Scientist: The target is a type II toxin-antitoxin system PemK/MazF family toxin: MDLQRYDVIKAKIKYQGEGSVQTKERPYVIVSNPIGTKHATIITVMPLTSKIKKTNMPVHGCLEANGENGLQLYSMVMGEQIITISKTEVMEKLGTIICKEDRRMIDQTCFNGLFFGTGYRLEEGTTCI

The starting antibody Fv, with heavy (HC) and light (LC) chains each numbered sequentially, is: VH: QVQLQESGPGLVKPSETLSLTCTVSGFSIKGRMWHWVRQAPGKGLEWLGVIYNVENTEYNTPFTSRLTISVDTSKNQFSLKLSSVTAADTAVYYCARERQGSFIHWGQGTLVTVSS VL: EIVLTQSPDFQSVTPKEKVTITCRASQSVDSNLHWYQQKPDQSPKLLIKHANTLESGIPSRFSGSGSGTDFTLTINSLEAEDAATYYCQQSGDTPLTFGQGTKLEIK

This is the structural model for those sequences.
């Protein structure tokens, strides 16, 4: 299965623990850098949920469903729940995020999940690999 | 190109139900957030509510007891019903598509007058 | 509920001048503040999204700034076609709310 950054995939994470880490079959967005995503056996992903609550948090972003990304439902991506998984845990590729505005939202959400409150800011020219 | 078009009666009697439909073309209604916004003559914009994922709704506080927003996916439409209307409900009603918090597409608006 | 207060309510402006409209939120909305233009008998038109991002197709004389509670819409070198009512709108929390509007007229 050929995977790339901004792919929307379905996976089931067999993590047991306390907290809000997702343990169900659900969609994820691949956010690992393009080189690592192509060549490594692992990928970094953010989970998507259709259970949308207040969305003013910088670590959350919203994503419409469409034919390119393969989602069926309006969804929220959760940057605070970034995880690394094996490519073997990917059950299905649903599609790819194509829209530049959506990709920028994904990048900002991913950045905020790691850097919110640190004083660093995402700039277009500093996030590229 | 995405187009939104409101339709429904322009005149409604007091105490009756205001019913409007927004027809969406160029886009599937599924997987997106759809809003109703109104504007009383000479006044500002007032958000009424949203529907997403067919049945998930949220309504502005003054309307929670009177407002129903629904989707008909087979017709690619979403609708507004506002019960027990008064003269205060006279307004231009807009349907709108939201993307990431902003209203990027608006219908042309339809005036509904509440009068005997 | 987040209240948005615009200033001024009305402004009469000479063509080619710079116009500044402010929007103050009763609590922080971070960057979730959007600006619309509405001409008479027309639907609102999105100008600026997320405080400072110009919507595609909008002239570059429009710009936005601010975060948190204080936001500004700026029109550099006003054109006659910019005569309209301007609204801010927040999406930081539901219910979604609009400012009361600022009407611009050309002298």
């Amino acid at each position: 299965m050929d995977l790339q950054r901004y792919d929307v995939i379905k996976a089931k994470i067999k993590y047991q623990g306390e907290g809000s880490v997702q343990t169900k079959e659900r969609p994820y967005v691949i956010v690992s850098n393009p080189i690592g995503t192509k060549h490594a056996t692992i990928i970094t992903v953010m989970p998507l949920t259709s259970k949308i609550k207040k969305t003013n948090m910088p670590v959350h972003g919203c994503l419409e469903a469409n034919g390119e990304n393969g989602l069926q439902l309006y969804s929220m991506v959760m940057g605070e729940q970034i995880i690394t998984i094996s490519k073997t845990e990917v059950m299905e590729k649903l599609g790819t995020i194509i829209c530049k505005e959506d990709r920028r939202m994904i990048d900002q959400t991913c950045f905020n999940g790691l850097f919110f409150g640190t004083g660093y800011r995402l700039e277009e020219g500093t996030t590229c690999i | 190109q995405v187009q939104l078009q409101e339709s429904g009666p322009g005149l409604v009697k007091p105490s009756e139900t205001l019913s409007l439909t927004c027809t969406v073309s160029g886009f599937s209604i599924k997987g997106r957030m759809w809003h109703w916004v109104r504007q009383a003559p000479g006044k500002g914009l007032e958000w009424l509510g949203v529907i997403y994922n067919v049945e998930n709704t949220e309504y502005n506080t003054p309307f929670t007891s009177r407002l129903t927003i629904s989707v008909d996916t087979s017709k690619n439409q979403f609708s507004l019903k506002l019960s027990s209307v008064t003269a205060a409900d006279t307004a231009v009603y807009y349907c709108a598509r939201e993307r990431q918090g902003s209203f990027i597409h608006w219908g042309q608006g339809t005036l509904v007058t509440v009068s005997s | 509920e987040i209240v948005l207060t615009q200033s001024p309510d009305f402004q009469s402006v000479t063509p080619k001048e710079k116009v500044t409209i402010t929007c103050r939120a009763s609590q922080s909305v971070d960057s979730n503040l959007h600006w619309y233009q509405q001409k008479p008998d027309q639907s609102p038109k999105l100008l600026i999204k997320h405080a400072n991002t110009l919507e595609s197709g909008i002239p570059s004389r429009f710009s936005g700034s601010g975060s948190g509670t204080d936001f500004t819409l700026t029109i550099n070198s006003l054109e006659a076609e910019d005569a309209a009512t301007y609204y801010c709108q927040q999406s930081g929390d539901t219910p979604l709310t609009f400012g009361q509007g600022t009407k611009l007229e050309i002298k």

All structures here are modeled, so every effect on binding is predicted rather than measured.

What does HC M33->N do?

Colleague: Predicted binding is about the same, so the starting design remains our reference. In CDR-H1, methionine rests against target Y74. Asparagine keeps that contact and adds a hydrogen bond, while HC Y52 reaches target Y74 and HC R99 gains a salt bridge to target E64. The cost of burying a polar amide may offset these gains.

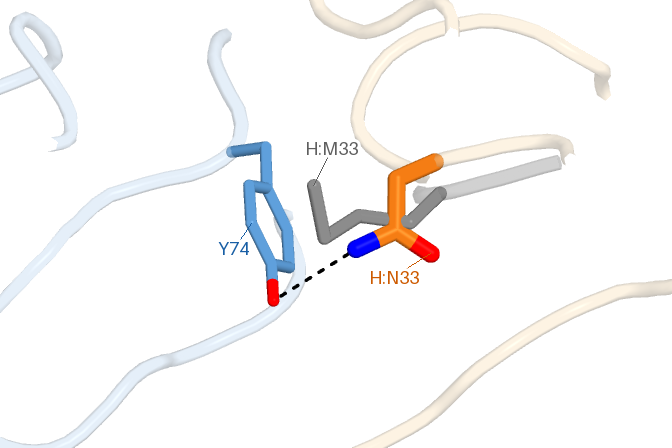
HC M33->N beside target Y74, with the old side chain gray, the new one orange and target residues blue. Dashes in these pictures mark polar contacts in a single prediction; the text follows the consensus of the predictions, so the two can differ.

Scientist: What about HC R99->V with LC K49->Y?

Colleague: Predicted affinity falls sharply. HC R99 in CDR-H3 forms a salt bridge with target D102, and LC K49 in the framework forms one with target E101. The mutant cannot be placed reliably, plausibly because both positive charges facing this acidic helix are gone.

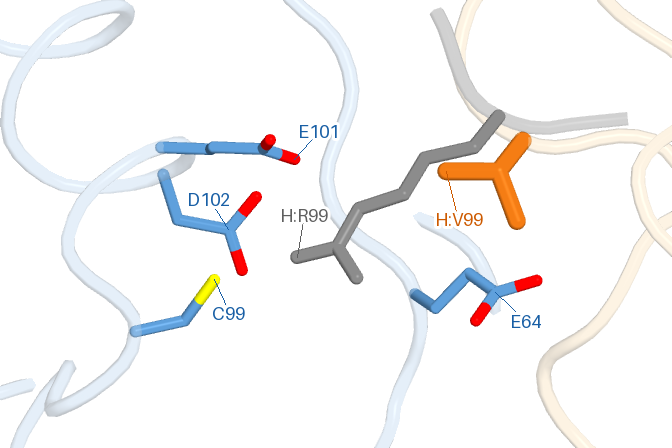
HC R99->V with target E64, C99, E101 and D102.

Scientist: And HC G31->T together with HC R97->N?

Colleague: That pair is expected to hurt badly. In the reference, HC G31 makes a backbone-to-backbone hydrogen bond with target A65, and HC R97 pairs with the charge of target E64. Threonine might strain CDR-H1, and asparagine removes a charge from CDR-H3, but the mutant's pose is uncertain and their effects are inseparable.

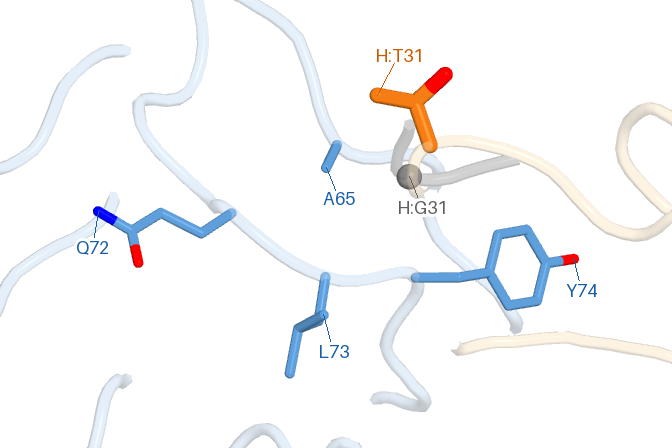
HC G31->T with target A65, Q72, L73 and Y74.

Scientist: How do HC R99->D and HC Q100->Y fare?

Colleague: They are predicted to destabilize the complex greatly, leaving no dependable binding geometry. Aspartate puts a negative charge where arginine pairs with target D102, so repulsion is plausible. Tyrosine also adds bulk where glutamine lies against target M105.

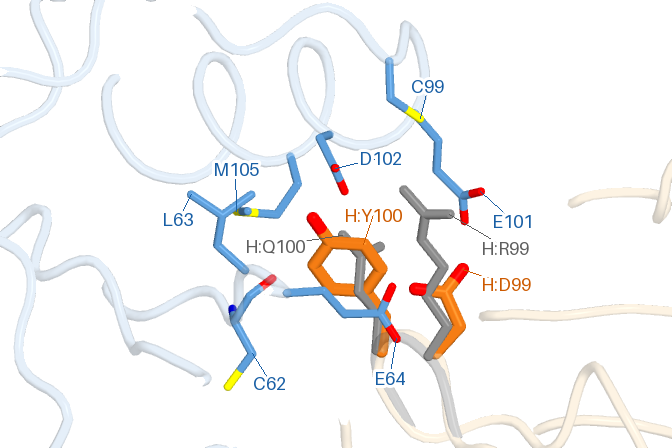
HC R99->D and Q100->Y, overlaid on the reference pose, with target C62, L63, E64, C99, E101, D102 and M105.

Scientist: What happens with HC R99->Q alone?

Colleague: Predicted binding is far weaker, with no settled pose. Glutamine is long and polar but cannot form the salt bridge to target D102. Since nothing else changes, this suggests that arginine's charge or reach matters in itself.

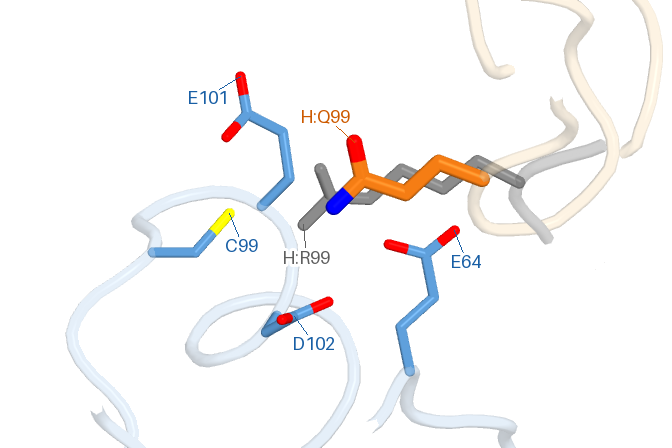
HC R99->Q with target E64, C99, E101 and D102.

Scientist: And HC N53->S, in CDR-H2?

Colleague: It is predicted to weaken binding severely. Asparagine nestles against target L73 and Y74 and hydrogen-bonds to the latter's backbone. Serine may be too short to do both, though the mutant's own contacts are too uncertain to read.

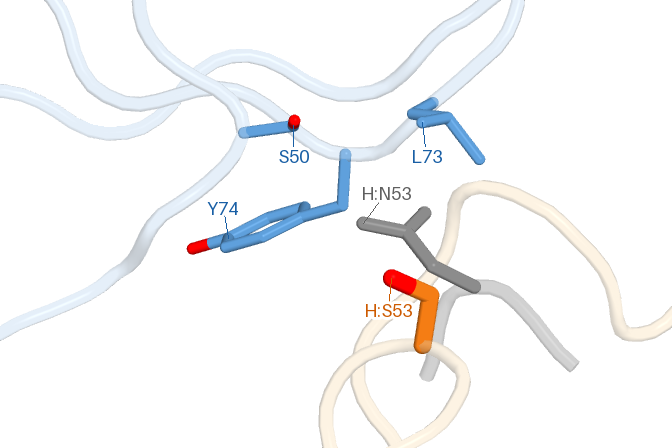
HC N53->S with target S50, L73 and Y74.

Scientist: What about HC M33->L plus HC R99->L?

Colleague: Predicted affinity falls steeply, and no trustworthy pose emerges. Leucine keeps HC position 33 hydrophobic, but at HC position 99 it cannot pair with target D102. Given the glutamine mutant, losing arginine could suffice as an explanation, so leucine at 33 remains unjudged.

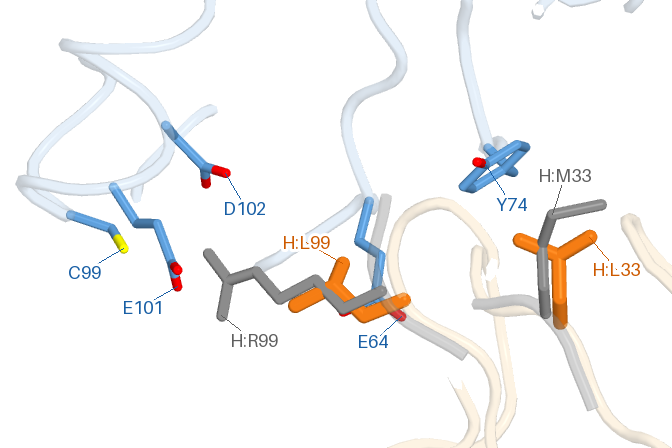
HC M33->L and R99->L with target E64, Y74, C99, E101 and D102.

Scientist: What do LC G92->Q and LC T94->S do?

Colleague: They are predicted to strengthen binding, and this mutant becomes the reference. In CDR-L3, glycine only grazes target N56, and threonine has no lasting contact. Now LC Q92 hydrogen-bonds to the backbone of target N56 through both its backbone and its side chain, while LC S94 sits against target K54. Hydrogen bonds also appear from LC N32 to target N56 and from LC D93 to target T55. The polar loops seem to fit together more closely, though neither substitution can take sole credit.

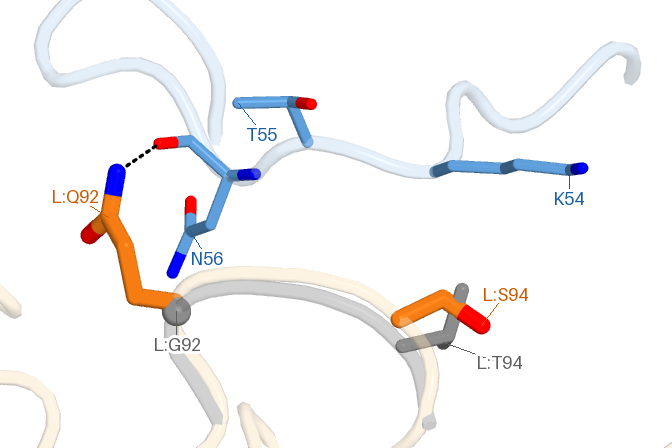
LC G92->Q and T94->S with target K54, T55 and N56.

Scientist: How about HC R32->Q with HC Y52->F?

Colleague: Predicted binding is much weaker. Glutamine in CDR-H1 still touches target E64 and gains a hydrogen bond to the backbone of target A65, but arginine's salt bridge is lost. Phenylalanine in CDR-H2 keeps contact with target I52 and adds Y74. Although HC R99 picks up target E64, LC N32 and D93 lose their hydrogen bonds, and LC Q92 bonds differently to target N56. The lost charge or the disturbed LC contacts could be responsible.

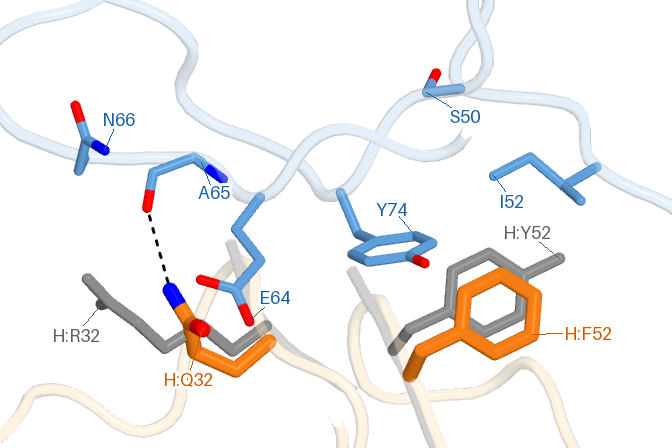
HC R32->Q and Y52->F with target S50, I52, E64, A65, N66 and Y74.

Scientist: And HC M33->I?

Colleague: Predicted affinity rises, so isoleucine joins the reference. Methionine by now touches target I52 and Y74. Isoleucine touches only Y74, while HC R99 gains a salt bridge to target E64. That bridge also appears with asparagine, without benefit, so a compact, stiffer hydrophobic side chain against the aromatic ring may be the better explanation.

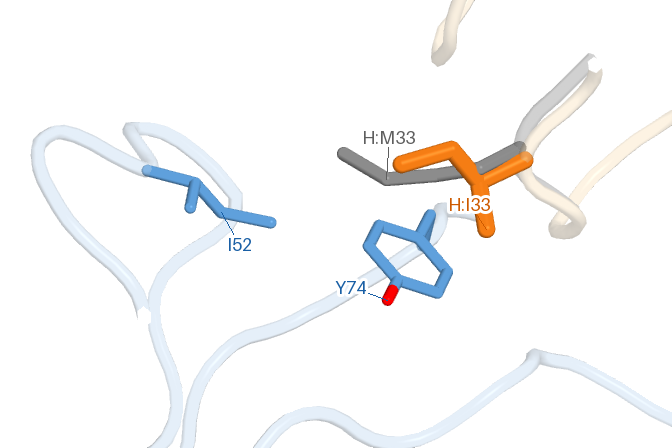
HC M33->I with target I52 and Y74.

Scientist: What does HC K30->I change?

Colleague: Predicted binding is essentially unchanged, and the reference stays. Lysine only brushes target A65, and isoleucine only brushes target Q72, consistent with a CDR-H1 position at the rim of the interface.

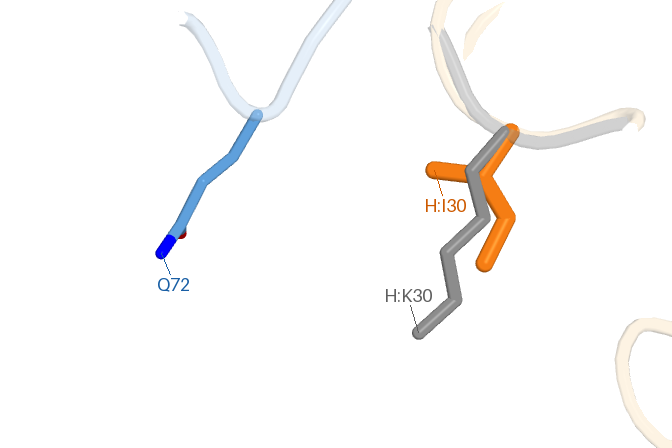
HC K30->I with target Q72.

Scientist: And HC Q100->H?

Colleague: It is expected neither to help nor to hurt much, so glutamine stays. Both residues hydrogen-bond to target D102 and lean on target M105. Histidine adds packing against target E101 and D102, and LC D93 gains a hydrogen bond to target N56. However, HC R99 loses a salt bridge that it makes to target E101 in the reference, which may cancel the gains.

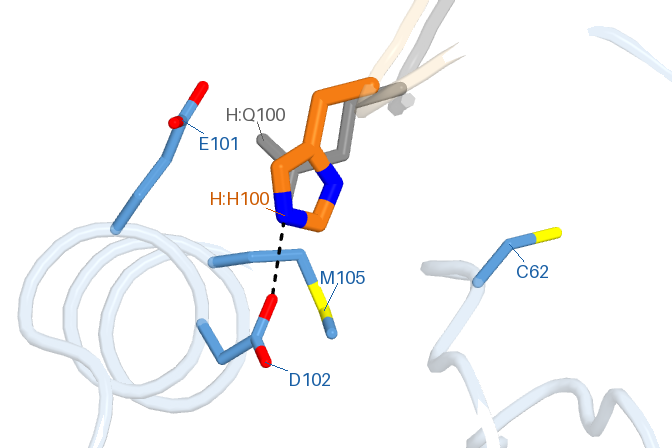
HC Q100->H with target C62, E101, D102 and M105.

Scientist: What about HC I29->V with HC K30->S?

Colleague: They are predicted to weaken binding greatly. Neither residue at HC position 29 holds a target contact, and serine loses only lysine's faint touch on target A65. The contacts do not explain this result, although altered support for CDR-H1 is conceivable.

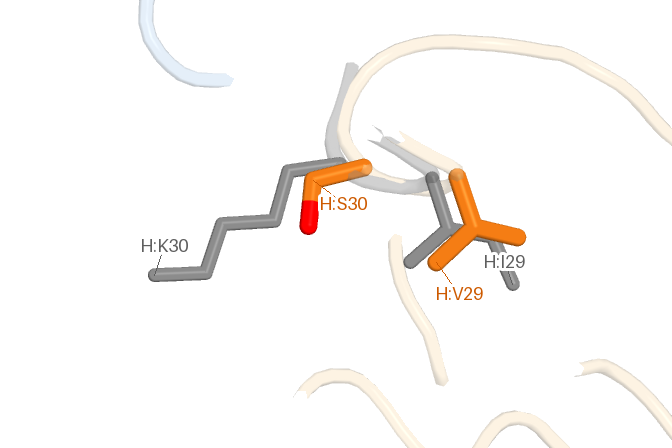
HC I29->V and K30->S, with no target residue near enough to draw.

Scientist: How do HC G31->N and HC Q100->I fare?

Colleague: This mutant is expected to hurt binding severely, and its placement is unresolved. Glycine's backbone bond to target A65 may need a loop shape that a side chain disfavors. Isoleucine also cannot reproduce glutamine's hydrogen bond to target D102. Either could account for the loss.

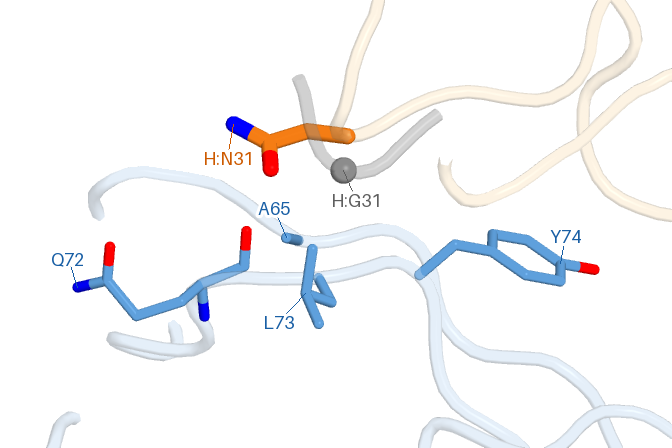
HC G31->N with target A65, Q72, L73 and Y74.

Scientist: And HC R97->Y with LC D30->G?

Colleague: The pair is predicted to stabilize the complex, and both enter the reference. Tyrosine replaces the salt bridge to target E64 with a hydrogen bond and packing. Since HC R32 and R99 already pair with that glutamate, another positive charge may be dispensable. LC position 30, in CDR-L1, has no persistent contact before or after, but could contribute indirectly.

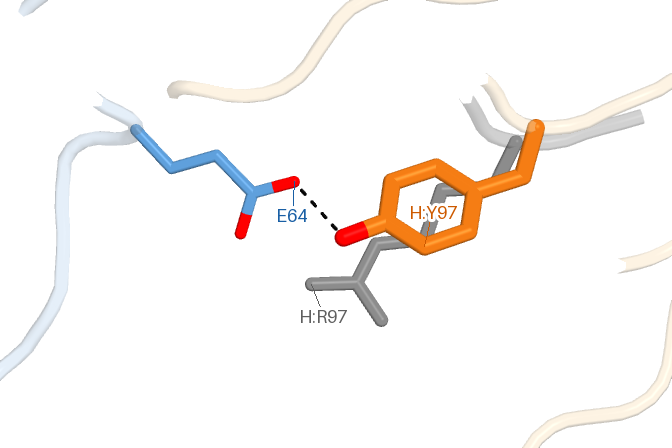
HC R97->Y with target E64.

Scientist: Which design comes out best overall?

Colleague: The one carrying HC M33->I and R97->Y with LC D30->G, G92->Q and T94->S. Its predicted binding is far stronger than the starting design's, and its interface is modeled with confidence: VH: QVQLQESGPGLVKPSETLSLTCTVSGFSIKGRIWHWVRQAPGKGLEWLGVIYNVENTEYNTPFTSRLTISVDTSKNQFSLKLSSVTAADTAVYYCAYERQGSFIHWGQGTLVTVSS VL: EIVLTQSPDFQSVTPKEKVTITCRASQSVGSNLHWYQQKPDQSPKLLIKHANTLESGIPSRFSGSGSGTDFTLTINSLEAEDAATYYCQQSQDSPLTFGQGTKLEIK

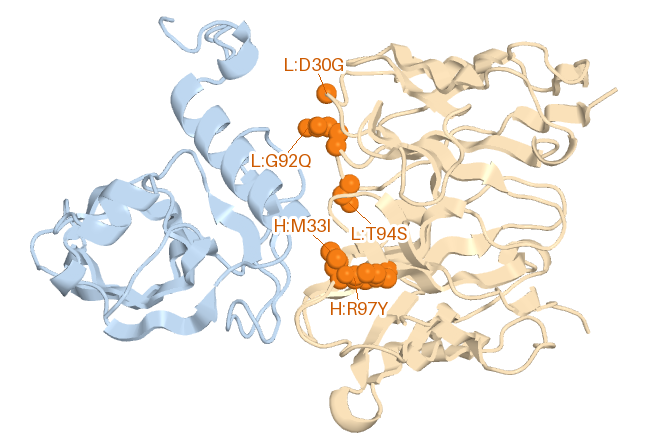
The whole final complex, with the target pale blue, the binder pale orange and side chains that differ from the start as orange spheres.

Scientist: So what does this target want from a binder?

Colleague: The predictions favor positive charge facing its acidic residues. HC R99 bridges target E64, E101 and D102, supported by HC R32 at E64 and LC K49 at E101. Alongside them, HC Y97 offers target E64 a ring and a hydrogen bond, and glutamine or histidine at HC position 100 covers target M105.

Around target I52, L73 and Y74, they favor close packing from branched HC I33, aromatic HC Y52 and the amide of HC N53. Along target K54 to N56, they favor polar partners in LC N32, Q92, D93 and S94, with acidic HC E58 pairing with K54.

They argue most directly against replacing HC R99 with a neutral or acidic residue, or shortening HC N53 to serine. Substitutions at HC I29, G31, R32 and Y52 and at LC K49 also look risky, though that evidence comes only from paired changes. Extra contacts alone are a poor guide, especially when they come at the expense of an existing salt bridge.